Student: How does an antibody grip a surface that mixes acidic and basic side chains with exposed backbone and a proline-rich stretch? The target is a DUF952 domain-containing protein from Algimonas.

Target: MPIDPTPTPSEPAFIYKIFSPADWATFQCDGLTHGSVLDQTDGFIHFSTIGQLQGTLDRHYATAAQIVLAEIDRTALNGSELCWESSRGGALFPHLYGSLPRSALRRHWILRPGSDGRYDVSAIG

Starting Fv: VH: QVQLVESGGGVVQPGRSLRLSCAASGFTFSNYLMHWVRQAPGKGLEWVALIYYDGSKKYYSDSVKGRFTISRDNSKNTLYLQLKSLRPDDTAVYYCVGIQVTFVVYSTYHWGQGTLVTVSS VL: DIQMTQSPSSLSASIGDRVTITCRASRHIMDDVNWYQHKPGRAPKLLIYEADTLEAGVPSRFSGSGSGTDFTFTISSLQPEDFATYYCQQDYLDNWAFGGGTKVDIK

Tutor: It must reconcile charge, hydrogen bonding and shape. All structures and binding outcomes here are computed, not measured. Numbering is sequential along each chain. Binder residues carry HC (heavy chain) or LC (light chain); unlabelled residues are the target's.

Student: What does HC F103Y/V105N/Y109W with LC D32N do?

Tutor: Predicted binding is stronger, making this the incumbent. In CDR-H3, HC Tyr103 keeps the packing against Pro9 through Pro12, Trp84 and Leu92, and adds a hydrogen bond to Pro9's backbone. HC Asn105 remains peripheral, and HC Trp109 still rests on Gly89. LC Asn32 gives up a salt bridge to Arg88 but still bonds to Ser87. No substitution can take sole credit.

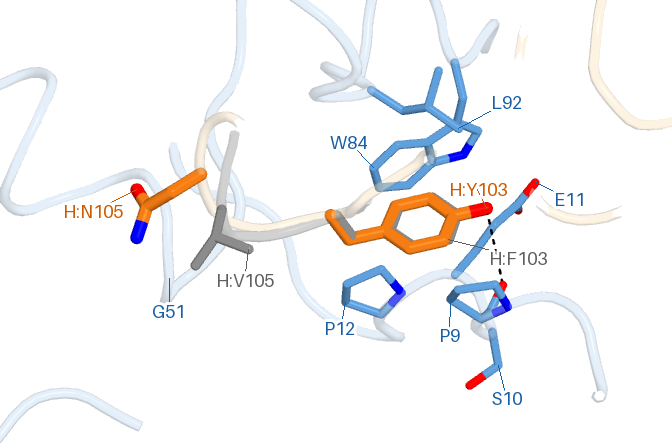
HC F103Y/V105N near Pro9, Gly51 and Trp84, with old side chains gray, new ones orange and target residues blue. Here and below, any dashes link polar atoms that lie close in one sampled model; the description keeps to bonds found in a majority of the models.

Student: And HC Q100N with LC D31Y?

Tutor: It ranks worse. HC Asn100 only grazes the target. In CDR-L1, LC Tyr31 trades the Arg59 salt bridge for a hydrogen bond to Arg88, while HC Tyr103 loses some packing. The bulky ring may disturb the fit.

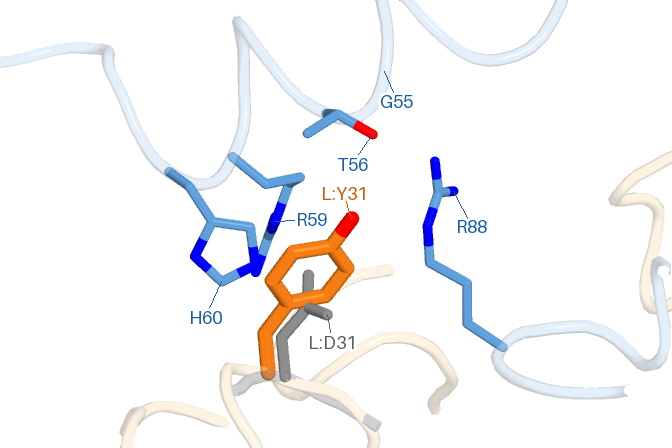
LC D31Y near Arg59, His60 and Arg88.

Student: What about HC V104T with LC N32D/D91I/D94E?

Tutor: This is expected to be a weaker binder. LC Asp32 regains the Arg88 salt bridge, but LC Ile91 cannot hydrogen-bond to Gly89's backbone as aspartate does. HC Thr104 loses packing on Gly51, and LC Glu94 leaves a negative charge beside Glu85.

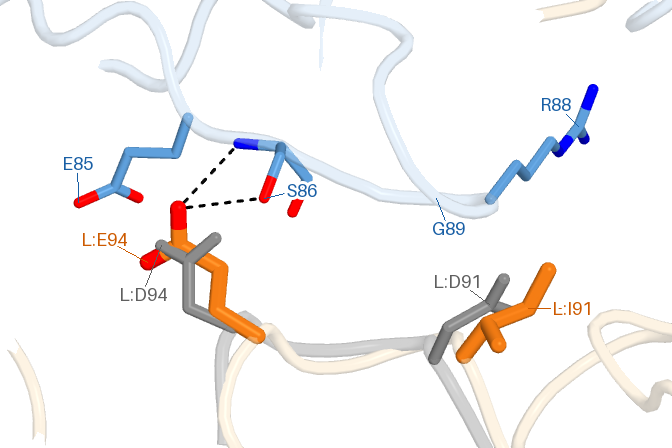
LC D91I/D94E near Glu85, Ser86, Arg88 and Gly89.

Student: HC G26Q?

Tutor: The substitution is predicted to be neutral, so the incumbent stays. Glycine makes no steady contact, and glutamine merely brushes the target's N-terminus.

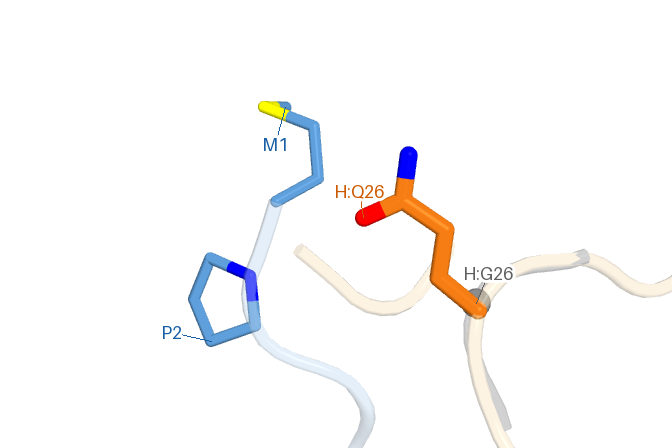
HC G26Q near Met1 and Pro2.

Student: How does LC D94N fare?

Tutor: It ranks better and is carried forward. The CDR-L3 aspartate sits close to Glu85, like charge against like. Asparagine, similar in size but neutral, hydrogen-bonds to Glu85 and still engages Ser86. Relief of repulsion is the likely explanation.

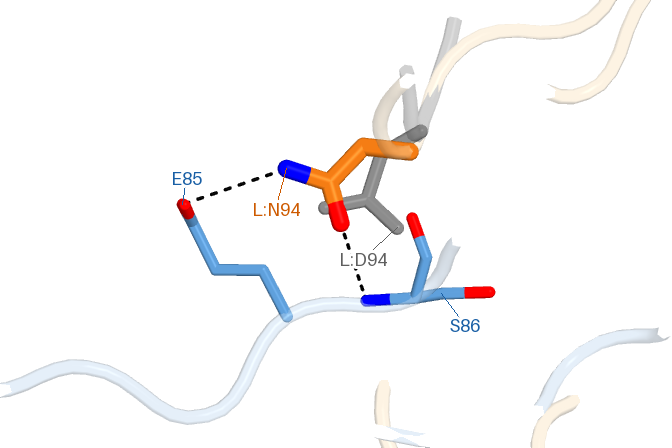
LC D94N near Glu85 and Ser86.

Student: Then HC F27Y/Y106L with LC D91T/L93Q?

Tutor: Predicted binding is much weaker. LC Thr91 loses the hold on Arg88 and Gly89, and polar LC Gln93 abandons leucine's packing on Phe44 and Glu85. HC Leu106 leaves Gly89, while HC Tyr27 has no steady contact. Several losses could share the blame.

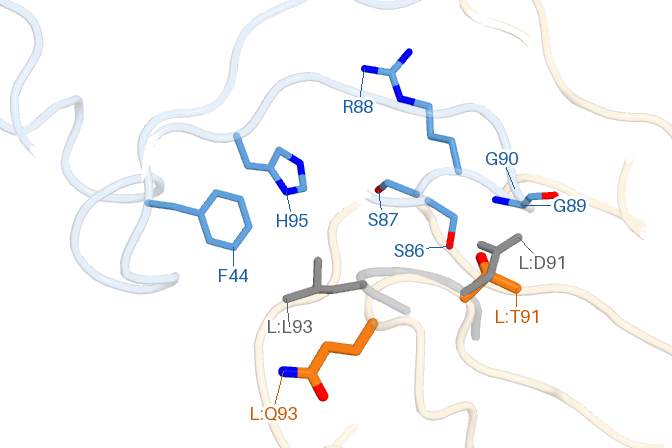
LC D91T/L93Q near Phe44, Arg88 and Gly89.

Student: What happens with HC S107M and LC D91P?

Tutor: The design ranks far worse. It has no reliable modelled placement, so contacts cannot explain the result. Proline lacks both the carboxylate and the backbone NH of LC Asp91, but methionine's extra bulk could also matter.

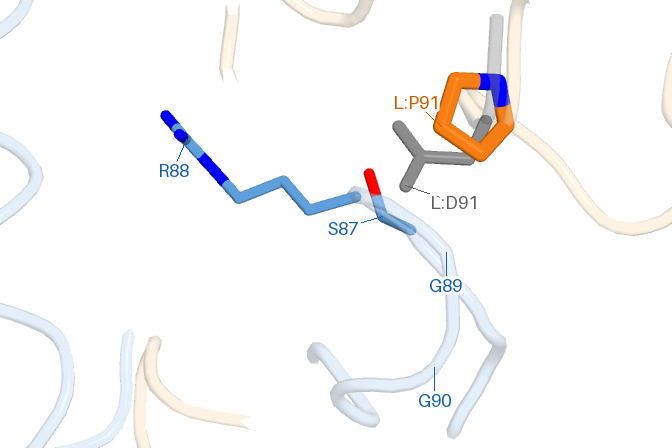
LC D91P near Ser87, Arg88 and Gly89.

Student: HC S107R with LC Y92R?

Tutor: The pair is predicted to be strongly deleterious. LC Arg92 replaces tyrosine's packing and hydrogen bond on Asp42 with a salt bridge, and bonds to His46. HC Arg107 reaches Arg88, which serine does not. Despite these gains, CDR-H1 loses hydrogen bonds to Thr6 and Thr8. Added positive charge near Arg88 may be costly.

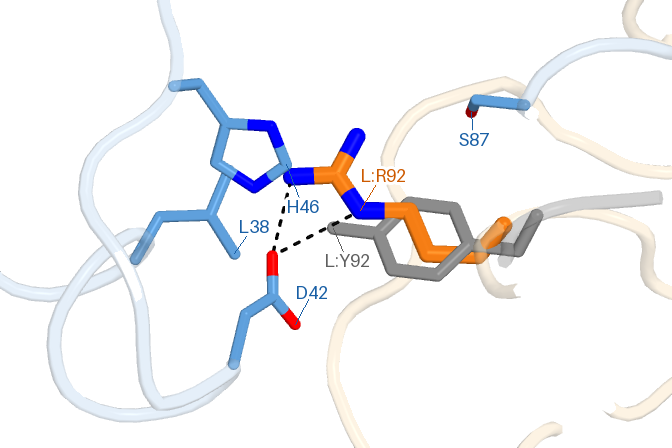
LC Y92R near Asp42, His46 and Ser87.

Student: And LC D31G/E50D?

Tutor: This is expected to be a stronger binder and becomes the incumbent. LC Gly31 surrenders its Arg59 salt bridge and most contact with His60, while the shorter LC Asp50, in CDR-L2, still bridges Arg59 and Arg88. LC Asn94 also loses its bond to Glu85. The contacts do not explain the gain, though less crowding among the binder's acids might.

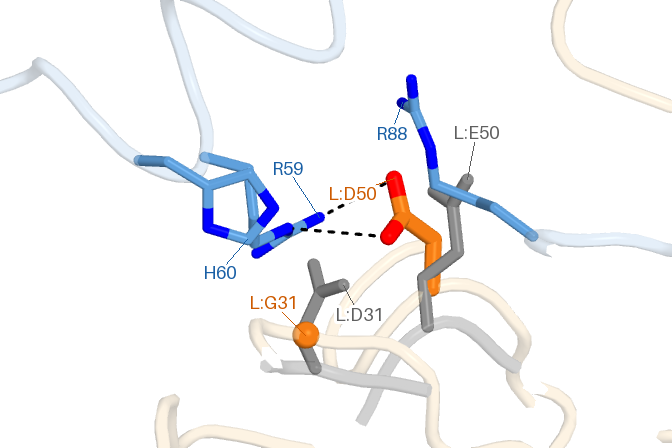
LC D31G/E50D near Arg59, His60 and Arg88.

Student: What of HC Y103F/N105G with LC D50E/N94P?

Tutor: It ranks far worse. HC Phe103 keeps the ring's contacts, and LC Glu50 keeps both salt bridges. However, HC Gly105 loses the hydrogen bonds that asparagine now makes to Gly51 and Arg88, and LC Pro94 loses the backbone bond to Ser86. Those losses are plausible causes.

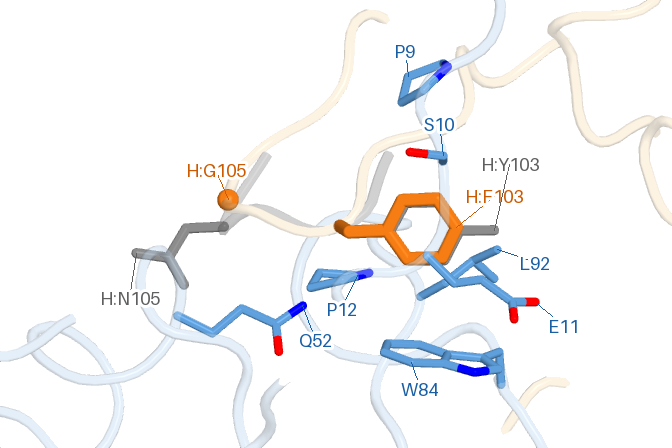
HC Y103F/N105G near Pro9, Gln52 and Trp84.

Student: HC L33R/Y53F/Y106M with LC L93F?

Tutor: Predicted binding is far weaker, although the heavy-chain substitutions add contacts: HC Arg33 to Gly90 and Leu92, HC Phe53 to Thr8, and HC Met106 to Gly89. LC Phe93 keeps Phe44 but loses Glu85. Both HC Tyr52 and LC Asn94 lose bonds to Ser86, suggesting that this stretch fits less well.

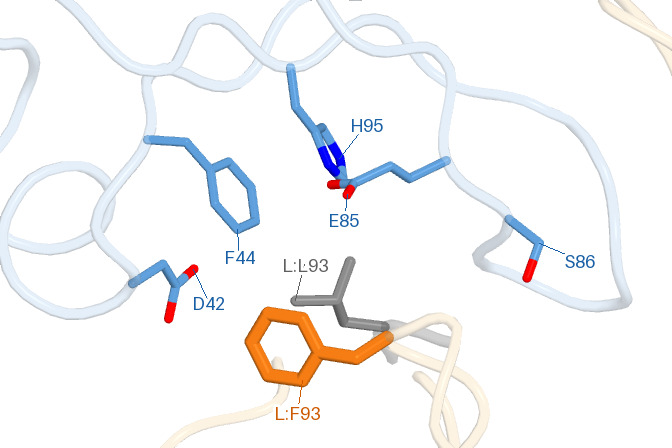
LC L93F near Phe44, Glu85 and Ser86.

Student: How about HC G26S/Y103L with LC N32D/N94S?

Tutor: This is expected to be a much weaker binder. HC Leu103 retains Pro9, Trp84 and Leu92 but no longer covers Ser10 through Pro12, perhaps because it lacks a broad ring. LC Asp32 loses the Ser87 bond, LC Ser94 still holds Ser86, and HC Ser26 stays marginal.

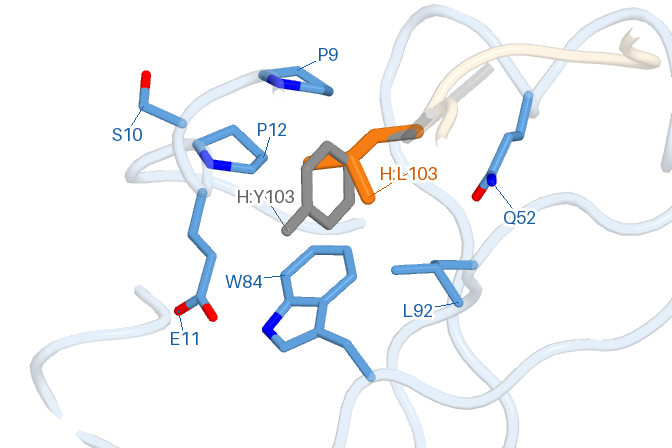
HC Y103L near Pro9, Pro12, Trp84 and Leu92.

Student: HC Y52I/Y103H?

Tutor: These are predicted to be strongly deleterious. The binder shifts, and neither new residue keeps steady contact. HC Ile52, in CDR-H2, loses Glu85 and Ser86, while the smaller, more polar HC His103 leaves the Trp84 and Leu92 patch. Either might trigger the shift.

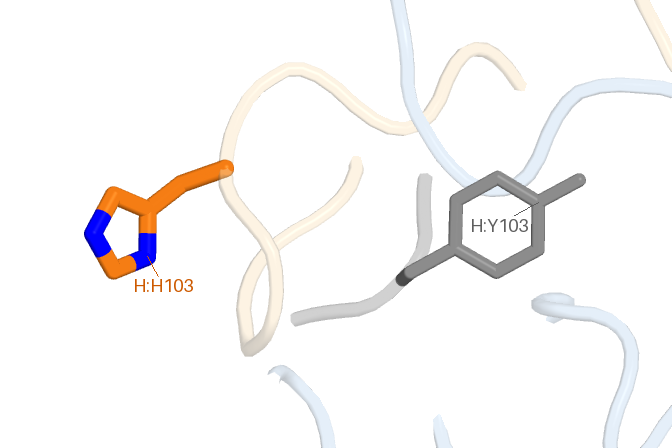
HC Y103H, with the old binder laid onto the new pose and no target residue close enough to draw.

Student: And LC D52E/Y92R?

Tutor: Predicted binding is weaker. The longer LC Glu52 touches Arg59 but loses aspartate's salt bridge. LC Arg92 again pairs with Asp42 at the expense of tyrosine's packing. Both designs containing it rank worse, though neither isolates it.

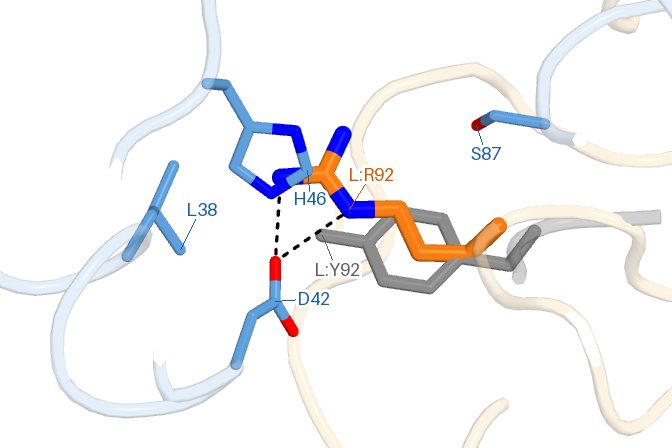
LC Y92R near Leu38, Asp42 and His46.

Student: Which design is best overall?

Tutor: The incumbent, carrying HC F103Y/V105N/Y109W and LC D31G/D32N/E50D/D94N. It ranks far better than the start, and its interface is confidently predicted.

Final Fv: VH: QVQLVESGGGVVQPGRSLRLSCAASGFTFSNYLMHWVRQAPGKGLEWVALIYYDGSKKYYSDSVKGRFTISRDNSKNTLYLQLKSLRPDDTAVYYCVGIQVTYVNYSTWHWGQGTLVTVSS VL: DIQMTQSPSSLSASIGDRVTITCRASRHIMGNVNWYQHKPGRAPKLLIYDADTLEAGVPSRFSGSGSGTDFTFTISSLQPEDFATYYCQQDYLNNWAFGGGTKVDIK

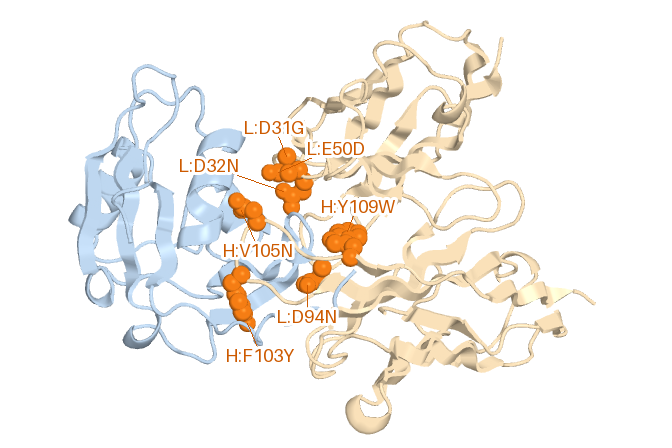
The final complex, with the target pale blue, the binder pale orange and side chains that differ from the start as orange spheres.

Student: So what does this target want?

Tutor: The predictions favor a large aromatic at HC 103, covering Pro9 through Pro12, Trp84 and Leu92. Around it, HC Asn105 and HC Trp109 bond to the backbone at Gly51 and Gly89, and HC Tyr52 holds Glu85 and Ser86.

They also favor aspartates at LC 50 and 52 facing Arg59, with LC Asp50 and LC Asp91 engaging Arg88. Neutral asparagine at LC 94, beside Glu85, is the one improvement isolated to a single substitution. The best design also has LC Gly31, LC Asn32, LC Tyr92 on Asp42 and LC Leu93 on Phe44.

They argue against an acid at LC 94 and, less certainly because the substitutions come in groups, against shrinking HC 103, replacing LC Asp91 or introducing arginines. An extra salt bridge alone does not guarantee stronger predicted binding.